Redesigning a minibinder against Rhizophagus ubiquitin

The target is ubiquitin from Rhizophagus, possibly just one domain of the protein: MFNILVKAHSFKTRIDVDSNDTIQQVKHKIQERHDIDVDKQDLYLGGKKLENKRTLRYYNIGQNDSIQLNQINIPGGIEIIVKNQKNNKPTILQVKSSYTIEEVKRKYEEEDGLSANCLKFIYNGKELENHRLLSDYCIKGKDIIWLVARVNGA

The starting binder is: SSFLKGRKALLEAMIMPLLIQVATIMQREENANKKERKKNLKELKKVRKEFKKVRKKLKKVYKELGVGEEEAKEDESDEKAIDEMIRRMEAEL

Structure prediction before any mutation:
């Protein structure tokens, strides 16, 4: 067990962690201490975004290392709804209209675990193109994007 | 074997366009009136029929090649989802 520094825009804090802790578990510890929802946290080491399922050992994070916390409180941001066609299950994503479709798919992958490469987003009868922006499709808050996902073949 | 692999690829390429058609219909359904719902249901039933045809052909190809067990399960899961959508839409009309 060791101590790391978490640097946020408005504060710094130290938390006690274990090398076997996942990034998800670290986010839970930050939530307990600072009341920041886990799903509103991005953690970085030297500009690299840390993946929830990886351990601190995977990133070689040890005693007195510092990581950056970026809170996903996006000024001017919108909530959109992504519905999985297979089960009609909604997932709410915090995004900006200036995000590319690829960036939105990666945010979905972080929530659900399905690879962004397996996802097709459908809106207004069209498959959304990865390099286009949400604003290119006039997608607004509370709008529903349909998701078609195929993990195996085609 | 090369012929059979080619047939597999062709049939598999038909799956995603059909699923995209389903998603397109379901998005129109979000704001549909009763007349539009009847039209959407009829259209969705046509897509289900085509999906079943493609899936049956793919099952035969997978069996002959000795591959595709996971793909076949995924195809079945997608067909079940389409069936459930149809059941729900019928119940609302």
């Amino acid at each position: 067990m060791f101590n790391i520094l978490v640097k946020a825009h408005s504060f710094k804090t130290r938390i006690d962690v274990d090398s076997n802790d996942t990034i998800q578990q670290v986010k839970h510890k930050i939530q307990e201490r600072h009341d920041i929802d886990v799903d509103k946290q991005d953690l970085y080491l030297g500009g690299k975004k840390l993946e929830n399922k990886r351990t601190l050992r995977y990133y070689n994070i040890g005693q007195n290392d510092s990581i950056q916390l970026n809170q996903i409180n996006i000024p001017g941001g919108i909530e959109i709804i992504v519905k999985n066609q297979k089960n009609n299950k909604p997932t709410i994503l915090q995004v900006k209209s200036s995000y590319t479709i690829e960036e939105v798919k990666r945010k979905y992958e972080e929530e659900d675990g399905l690879s962004a490469n397996c996802l097709k987003f459908i809106y207004n009868g069209k498959e959304l193109e990865n390099h286009r922006l949400l604003s290119d499709y006039c997608i607004k808050g509370k709008d529903i994007i349909w998701l078609v996902a195929r993990v195996n073949g085609a | 074997s090369s012929f059979l692999k080619g047939r597999k690829a062709l049939l598999e390429a038909m799956i995603m366009p059909l699923l995209i058609q389903v998603a397109t219909i379901m998005q129109r359904e979000e704001n549909a009136n009763k007349k539009e719902r009847k039209k959407n249901l009829k259209e969705l039933k046509k897509v289900r029929k085509e999906f079943k045809k493609v899936r049956k052909k793919l099952k035969k190809v997978y069996k002959e090649l000795g591959v595709g067990e996971e793909e076949a399960k995924e195809d079945e899961s997608d067909e079940k989802a389409i069936d459930e959508m149809i059941r729900r839409m019928e119940a609302e009309l």

All structures and changes in binding described here are computational predictions, and none is confirmed by measurement.

Is predicted binding diminished when the starting binder takes proline in place of Glu70 and leucine in place of Glu74? Result: yes, diminished. Both sit in helix 3. Leucine still rests against target Arg150, but its side chain cannot replace Glu74's hydrogen bonds to the backbone of target Val151 and Asn152. Proline removes only a faint contact, though it may also strain the helix.

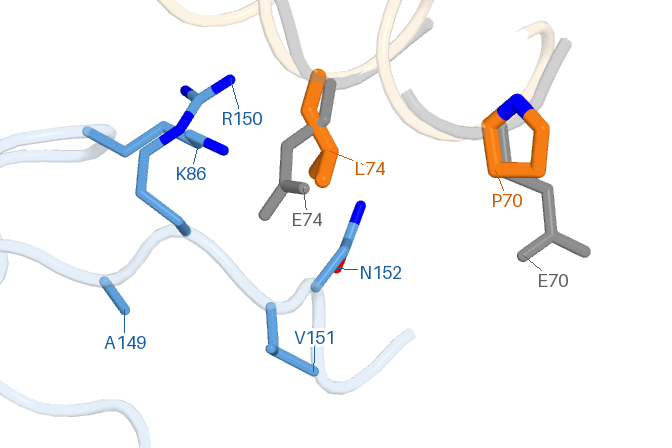
Leucine in place of Glu74 and proline in place of Glu70 near target Arg150 and Asn152, with old side chains gray, new ones orange and target residues blue. Dashes in these pictures mark polar contacts in a single prediction; the text follows the consensus of the predictions, so the two can differ.

Is a candidate with isoleucine in place of Glu30 and histidine in place of Ala81 predicted to bind worse than the running best? Result: yes, worse. In helix 1, uncharged isoleucine gives up Glu30's salt bridge to target Lys83. Histidine, in helix 3, adds hydrogen bonds to the backbone of target Gln85 and Lys86, apparently too little compensation.

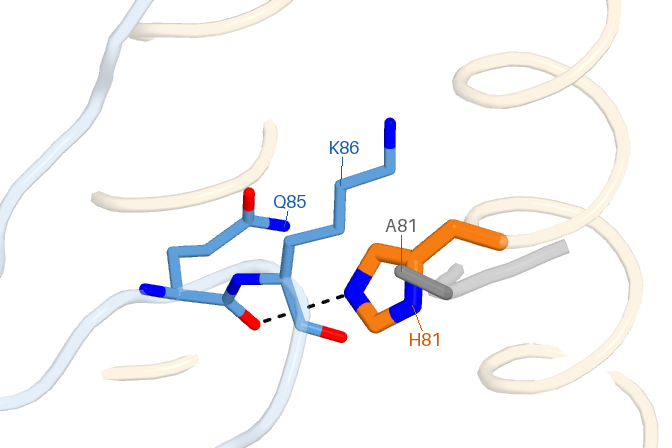
Histidine in place of Ala81, beside target Gln85 and Lys86.

Do aspartate in place of Glu74 and aspartate in place of Ala81 leave the predicted affinity intact? Result: no, it drops. Asp74 keeps the backbone hydrogen bonds and gains a salt bridge to target Arg150, while Asp81 still lies against target Lys86. However, binder Met16 and Leu19 lose their packing on that arginine, which may outweigh the gain.

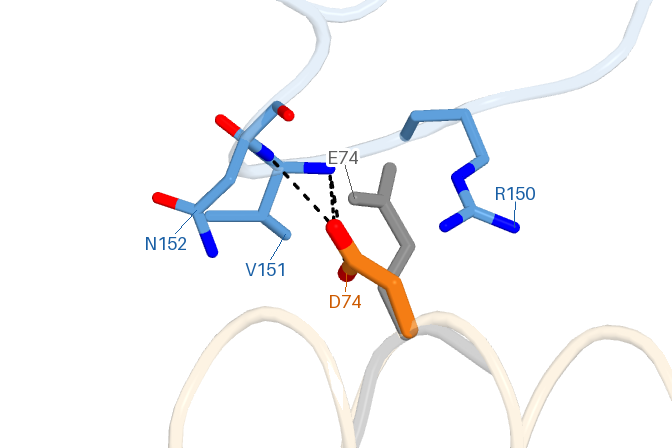
Aspartate in place of Glu74 near target Arg150, Val151 and Asn152, with the old binder overlaid on the new pose.

Is computed binding diminished with leucine in place of Ala23 and isoleucine in place of Gln27? Result: yes, greatly. In helix 1, Ala23 fits against target Ile122, and Gln27 hydrogen-bonds to the backbone of target Asn124 and Ile144. The candidate cannot be placed reliably on the target, so crowding and lost hydrogen bonds are only plausible explanations.

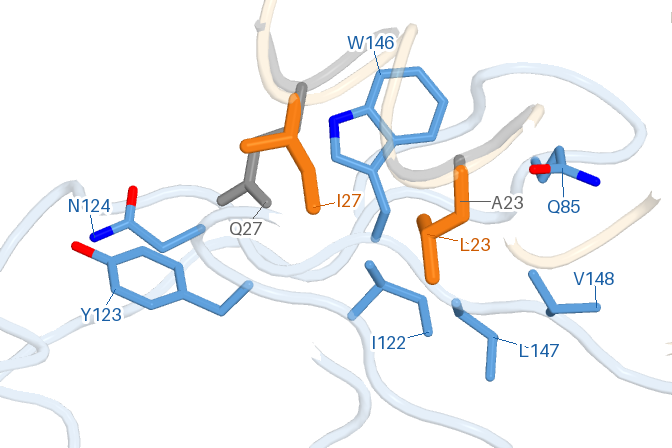
Leucine in place of Ala23 and isoleucine in place of Gln27, overlaid on the earlier pose near target Ile122 and Trp146.

Should we expect worse binding with aspartate in place of Glu30 and glutamate in place of Asp75? Result: yes, worse. Both mutations preserve charge, yet the binder loses its salt bridges from position 30 to target Lys83 and from position 75 to target Arg150. These pairings seem to depend on side-chain length as well as charge.

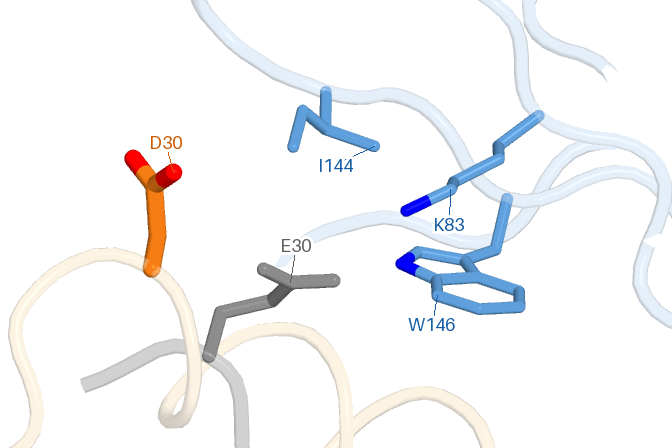
Aspartate in place of Glu30, with target Lys83, Ile144 and Trp146.

Does modelled affinity stay intact with tyrosine in place of Asp78 and lysine in place of Ala81? Result: no, it drops. Asp78, in helix 3, forms salt bridges with target Lys86 and Arg150. Tyrosine trades them for packing and a hydrogen bond to the backbone of target Ala149. The new lysine makes little contact and brings positive charge to an already positive patch, probably a poor match.

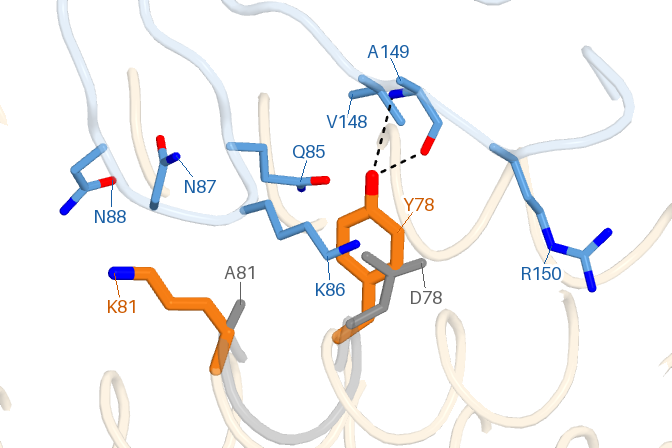
Tyrosine in place of Asp78 and lysine in place of Ala81, near target Lys86, Ala149 and Arg150.

Is predicted binding diminished with glutamate in place of Met26 and glutamine in place of Glu71? Result: yes, diminished. The two positions keep their respective target partners, Trp146 and Asn152, but binder Gln27 loses a hydrogen bond and binder Met85 leaves target Gln85. A carboxylate, which is costly to remove from water, may suit the tryptophan ring less well than methionine does.

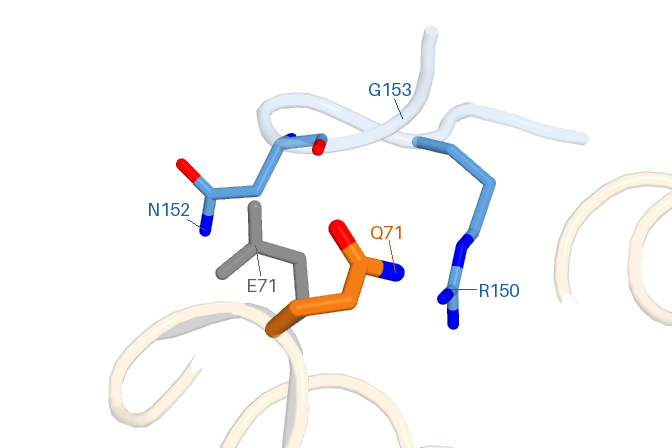
Glutamine in place of Glu71, with target Arg150, Asn152 and Gly153.

Is a candidate with histidine in place of Thr24 and isoleucine in place of Glu74 computed to bind worse than the running best? Result: yes, far worse. No trustworthy bound structure emerges, so we can only reason from the old contacts. Thr24 lies against target Gly125, where a ring may not fit, and isoleucine cannot supply Glu74's side-chain hydrogen bonds.

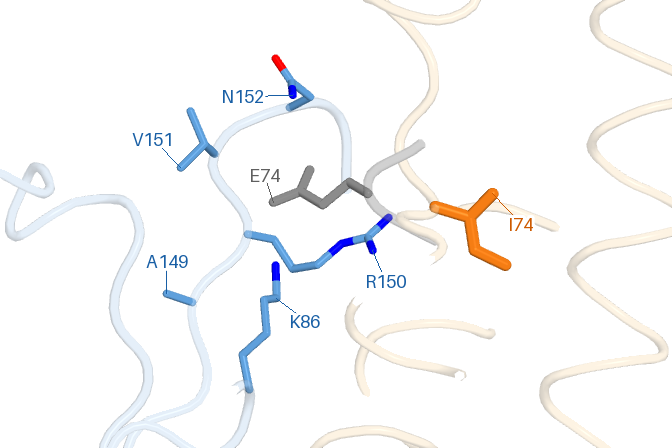
Isoleucine in place of Glu74, overlaid on the earlier pose near target Arg150, Val151 and Asn152.

Do histidine in place of Leu19 and aspartate in place of Glu74 leave the predicted affinity unchanged? Result: no, it actually increases, and this candidate becomes the running best. Leu19, in helix 1, offered only packing on target Val148 and Arg150. His19 keeps the valine contact and hydrogen-bonds to target Gln85, while Asp74 only grazes the target in this model. Since Asp74 also appeared in an earlier losing pair, histidine may be the larger contributor, but neither mutation is tested alone.

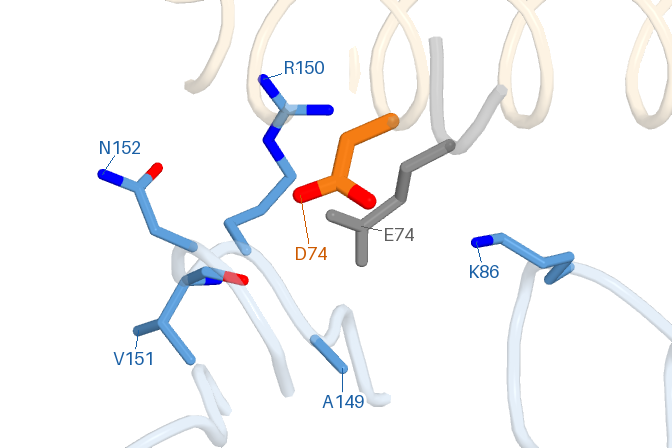
Aspartate in place of Glu74, with target Lys86, Arg150 and Val151.

Is modelled binding diminished with alanine in place of Glu70 and threonine in place of Glu71? Result: no, it is enhanced, and both mutations carry forward. Binder position 70 has no stable target contact before or after, and position 71 merely brushes target Arg150 either way. The contacts do not explain this gain.

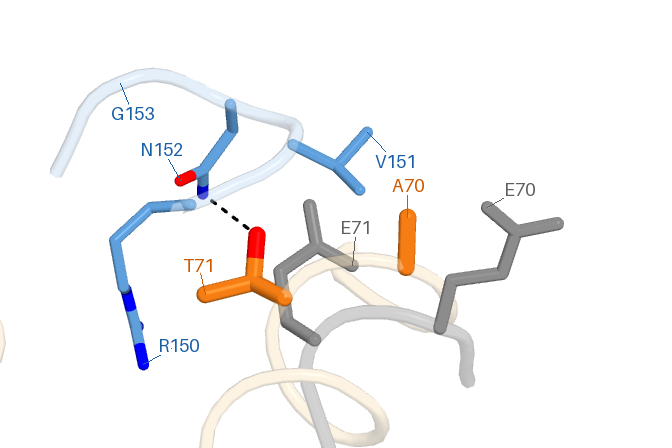
Alanine in place of Glu70 and threonine in place of Glu71, near target Arg150 and Asn152.

Do we expect worse binding than the running best with arginine in place of Thr24 and tyrosine in place of Glu30? Result: yes, far worse. The binder's placement becomes too uncertain to read new contacts. Tyrosine cannot reproduce Glu30's salt bridge to target Lys83, and arginine, like histidine earlier, may be too bulky beside target Gly125.

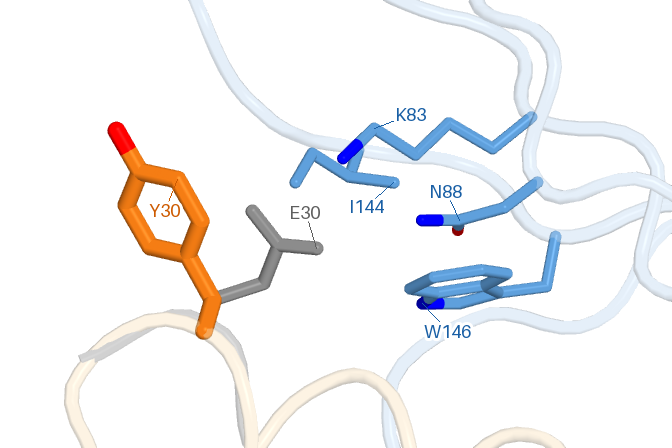
Tyrosine in place of Glu30, overlaid on the earlier pose near target Lys83, Ile144 and Trp146.

Do leucine in place of Ile20 and leucine in place of Asp74 leave the computed affinity intact? Result: no, it drops sharply. Leu20, in helix 1, keeps target Ile122 but exchanges target Gly125 for Lys126 and Glu127. Leu74 lacks the hydrogen bond that Asp74 makes to the backbone of target Val151 in the running best, and binder Gln27 loses its bond to target Trp146. Extra packing seems a poor substitute for these polar contacts.

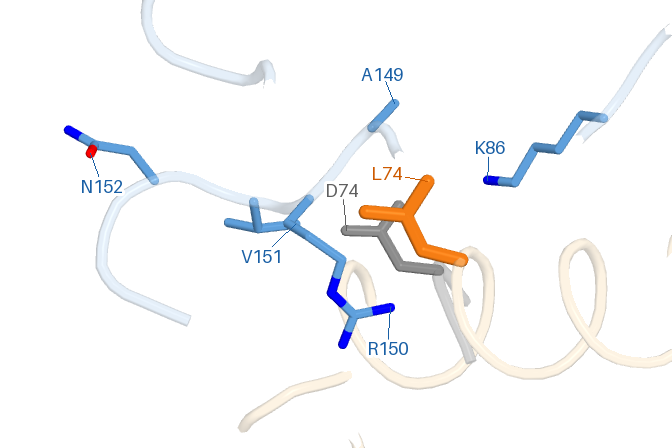
Leucine in place of Asp74, with target Arg150, Val151 and Asn152.

Is predicted binding diminished with valine in place of Ala23 and methionine in place of Gln27? Result: yes, greatly. Valine keeps alanine's packing and also touches target Gln85, but methionine forfeits the hydrogen bond to target Trp146. Binder His19 also loses its backbone hydrogen bond with target Gln85. Perhaps the branched valine nudges helix 1 just as a polar anchor is removed.

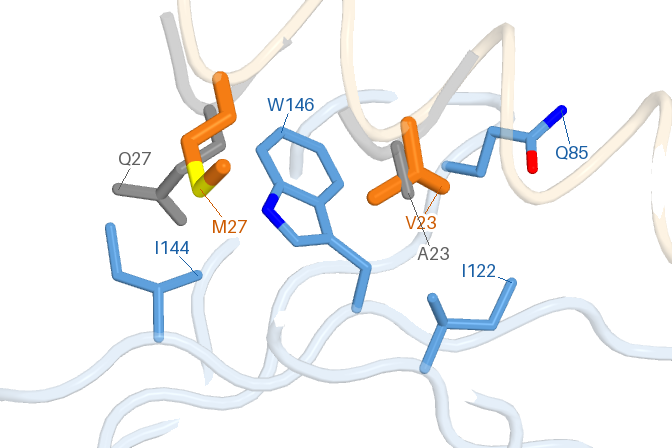
Valine in place of Ala23 and methionine in place of Gln27, near target Gln85, Ile122 and Trp146.

Is a candidate with leucine in place of Met26 and glutamate in place of Ser77 predicted to bind worse than the running best? Result: no, it is better, and both mutations are kept. Leu26 stays against target Trp146 and also reaches target Gln85. In helix 3, Glu77 turns serine's hydrogen bond with target Lys86 into a salt bridge and adds a hydrogen bond to target Asn152. The broader packing, the added charge pair or both could account for the gain.

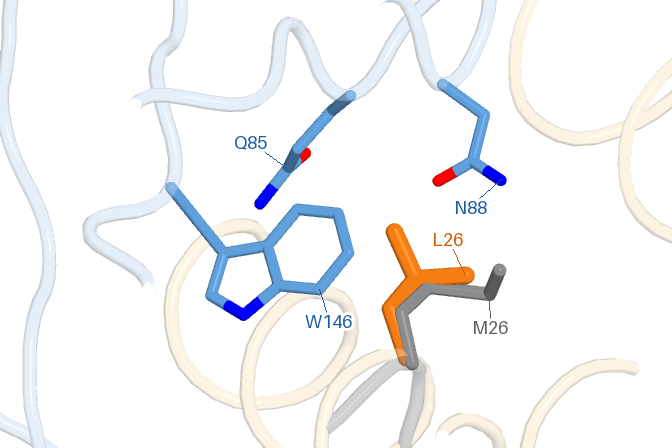
Leucine in place of Met26, with target Gln85, Asn88 and Trp146.

Does modelled affinity stay intact with leucine in place of His19 and glutamate in place of Asp74? Result: no, it falls steeply. Restoring these starting residues removes His19's hydrogen bond with target Gln85 and Asp74's bonds to the target's Asn152 side chain and Gly153 backbone. Binder Gln27 also loses its bond to target Trp146. Glu74 gains a salt bridge to target Arg150, but the network around histidine and aspartate appears to be worth more.

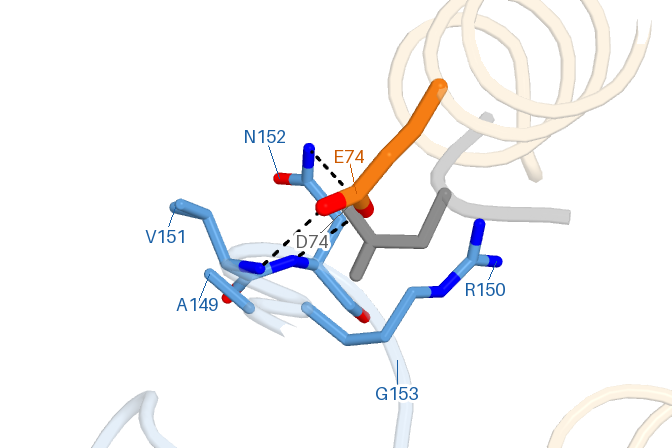
Glutamate in place of Asp74, with target Arg150, Asn152 and Gly153.

Is computed binding diminished with tyrosine in place of Ile20 and serine in place of Asp74? Result: yes, diminished. Tyrosine hydrogen-bonds to target Glu127 but leaves target Gly125 and Lys126, and the short serine loses aspartate's hold on target Asn152 and Gly153. The whole binder shifts, and the contacts it gains elsewhere apparently fail to cover the loss.

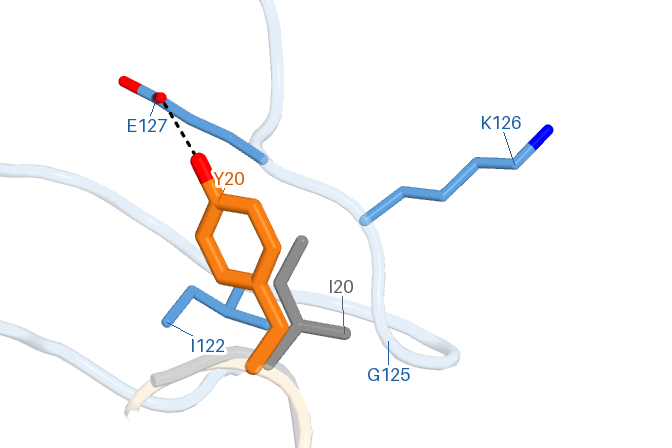
Tyrosine in place of Ile20, with target Ile122, Gly125, Lys126 and Glu127.

Should we expect worse binding than the running best with glutamate in place of Gln27 and phenylalanine in place of Ala81? Result: yes, far worse. Glu27 bonds to the backbone of target Asn124 instead of target Trp146. Phenylalanine spreads over target Gln85, Lys86 and Asn88, while binder Val22 and Leu26 lose touch with that glutamine. The ring may displace them, and a charge at position 27 may carry its own cost.

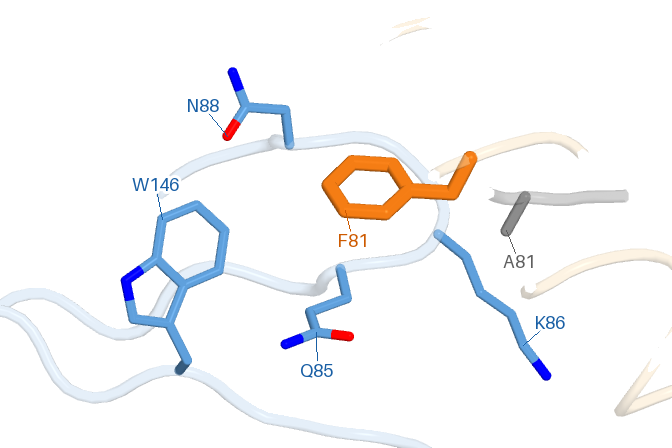
Phenylalanine in place of Ala81, with target Gln85, Lys86 and Asn88.

The best design overall is predicted to bind far better than the start. It carries histidine in place of Leu19, leucine in place of Met26, alanine in place of Glu70, threonine in place of Glu71, aspartate in place of Glu74 and glutamate in place of Ser77.

Its sequence is: SSFLKGRKALLEAMIMPLHIQVATILQREENANKKERKKNLKELKKVRKEFKKVRKKLKKVYKELGVGEATAKDDEEDEKAIDEMIRRMEAEL

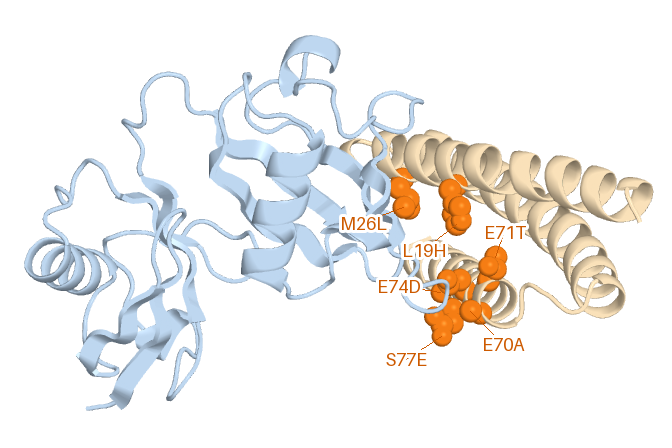
The whole final complex, with the target pale blue, the binder pale orange and side chains that differ from the start as orange spheres.

So what does this target want from a binder? Every candidate changes two residues, so preferences at single positions are inferences. Along binder helix 1, the predictions favor nonpolar side chains of modest size, with Ile20 and a small Ala23 against target Ile122, and Leu26 against target Trp146. Around these they favor specific polar contacts: binder His19 with target Gln85, binder Gln27 with target Trp146, and binder Glu30 with target Lys83.

Along binder helix 3, the predictions favor acids of the appropriate reach. Asp74 hydrogen-bonds to the target loop at Asn152 and Gly153, Asp75 and Asp78 pair with target Arg150, and Glu77 pairs with target Lys86. At the peripheral binder positions 70 and 71, alanine and threonine together fare better than two glutamates. The predictions count against enlarging binder positions 23, 24 or 81, replacing Gln27, putting a nonpolar residue at position 74, and giving up the salt bridges at positions 30, 75 and 78, even through a mutation that preserves charge.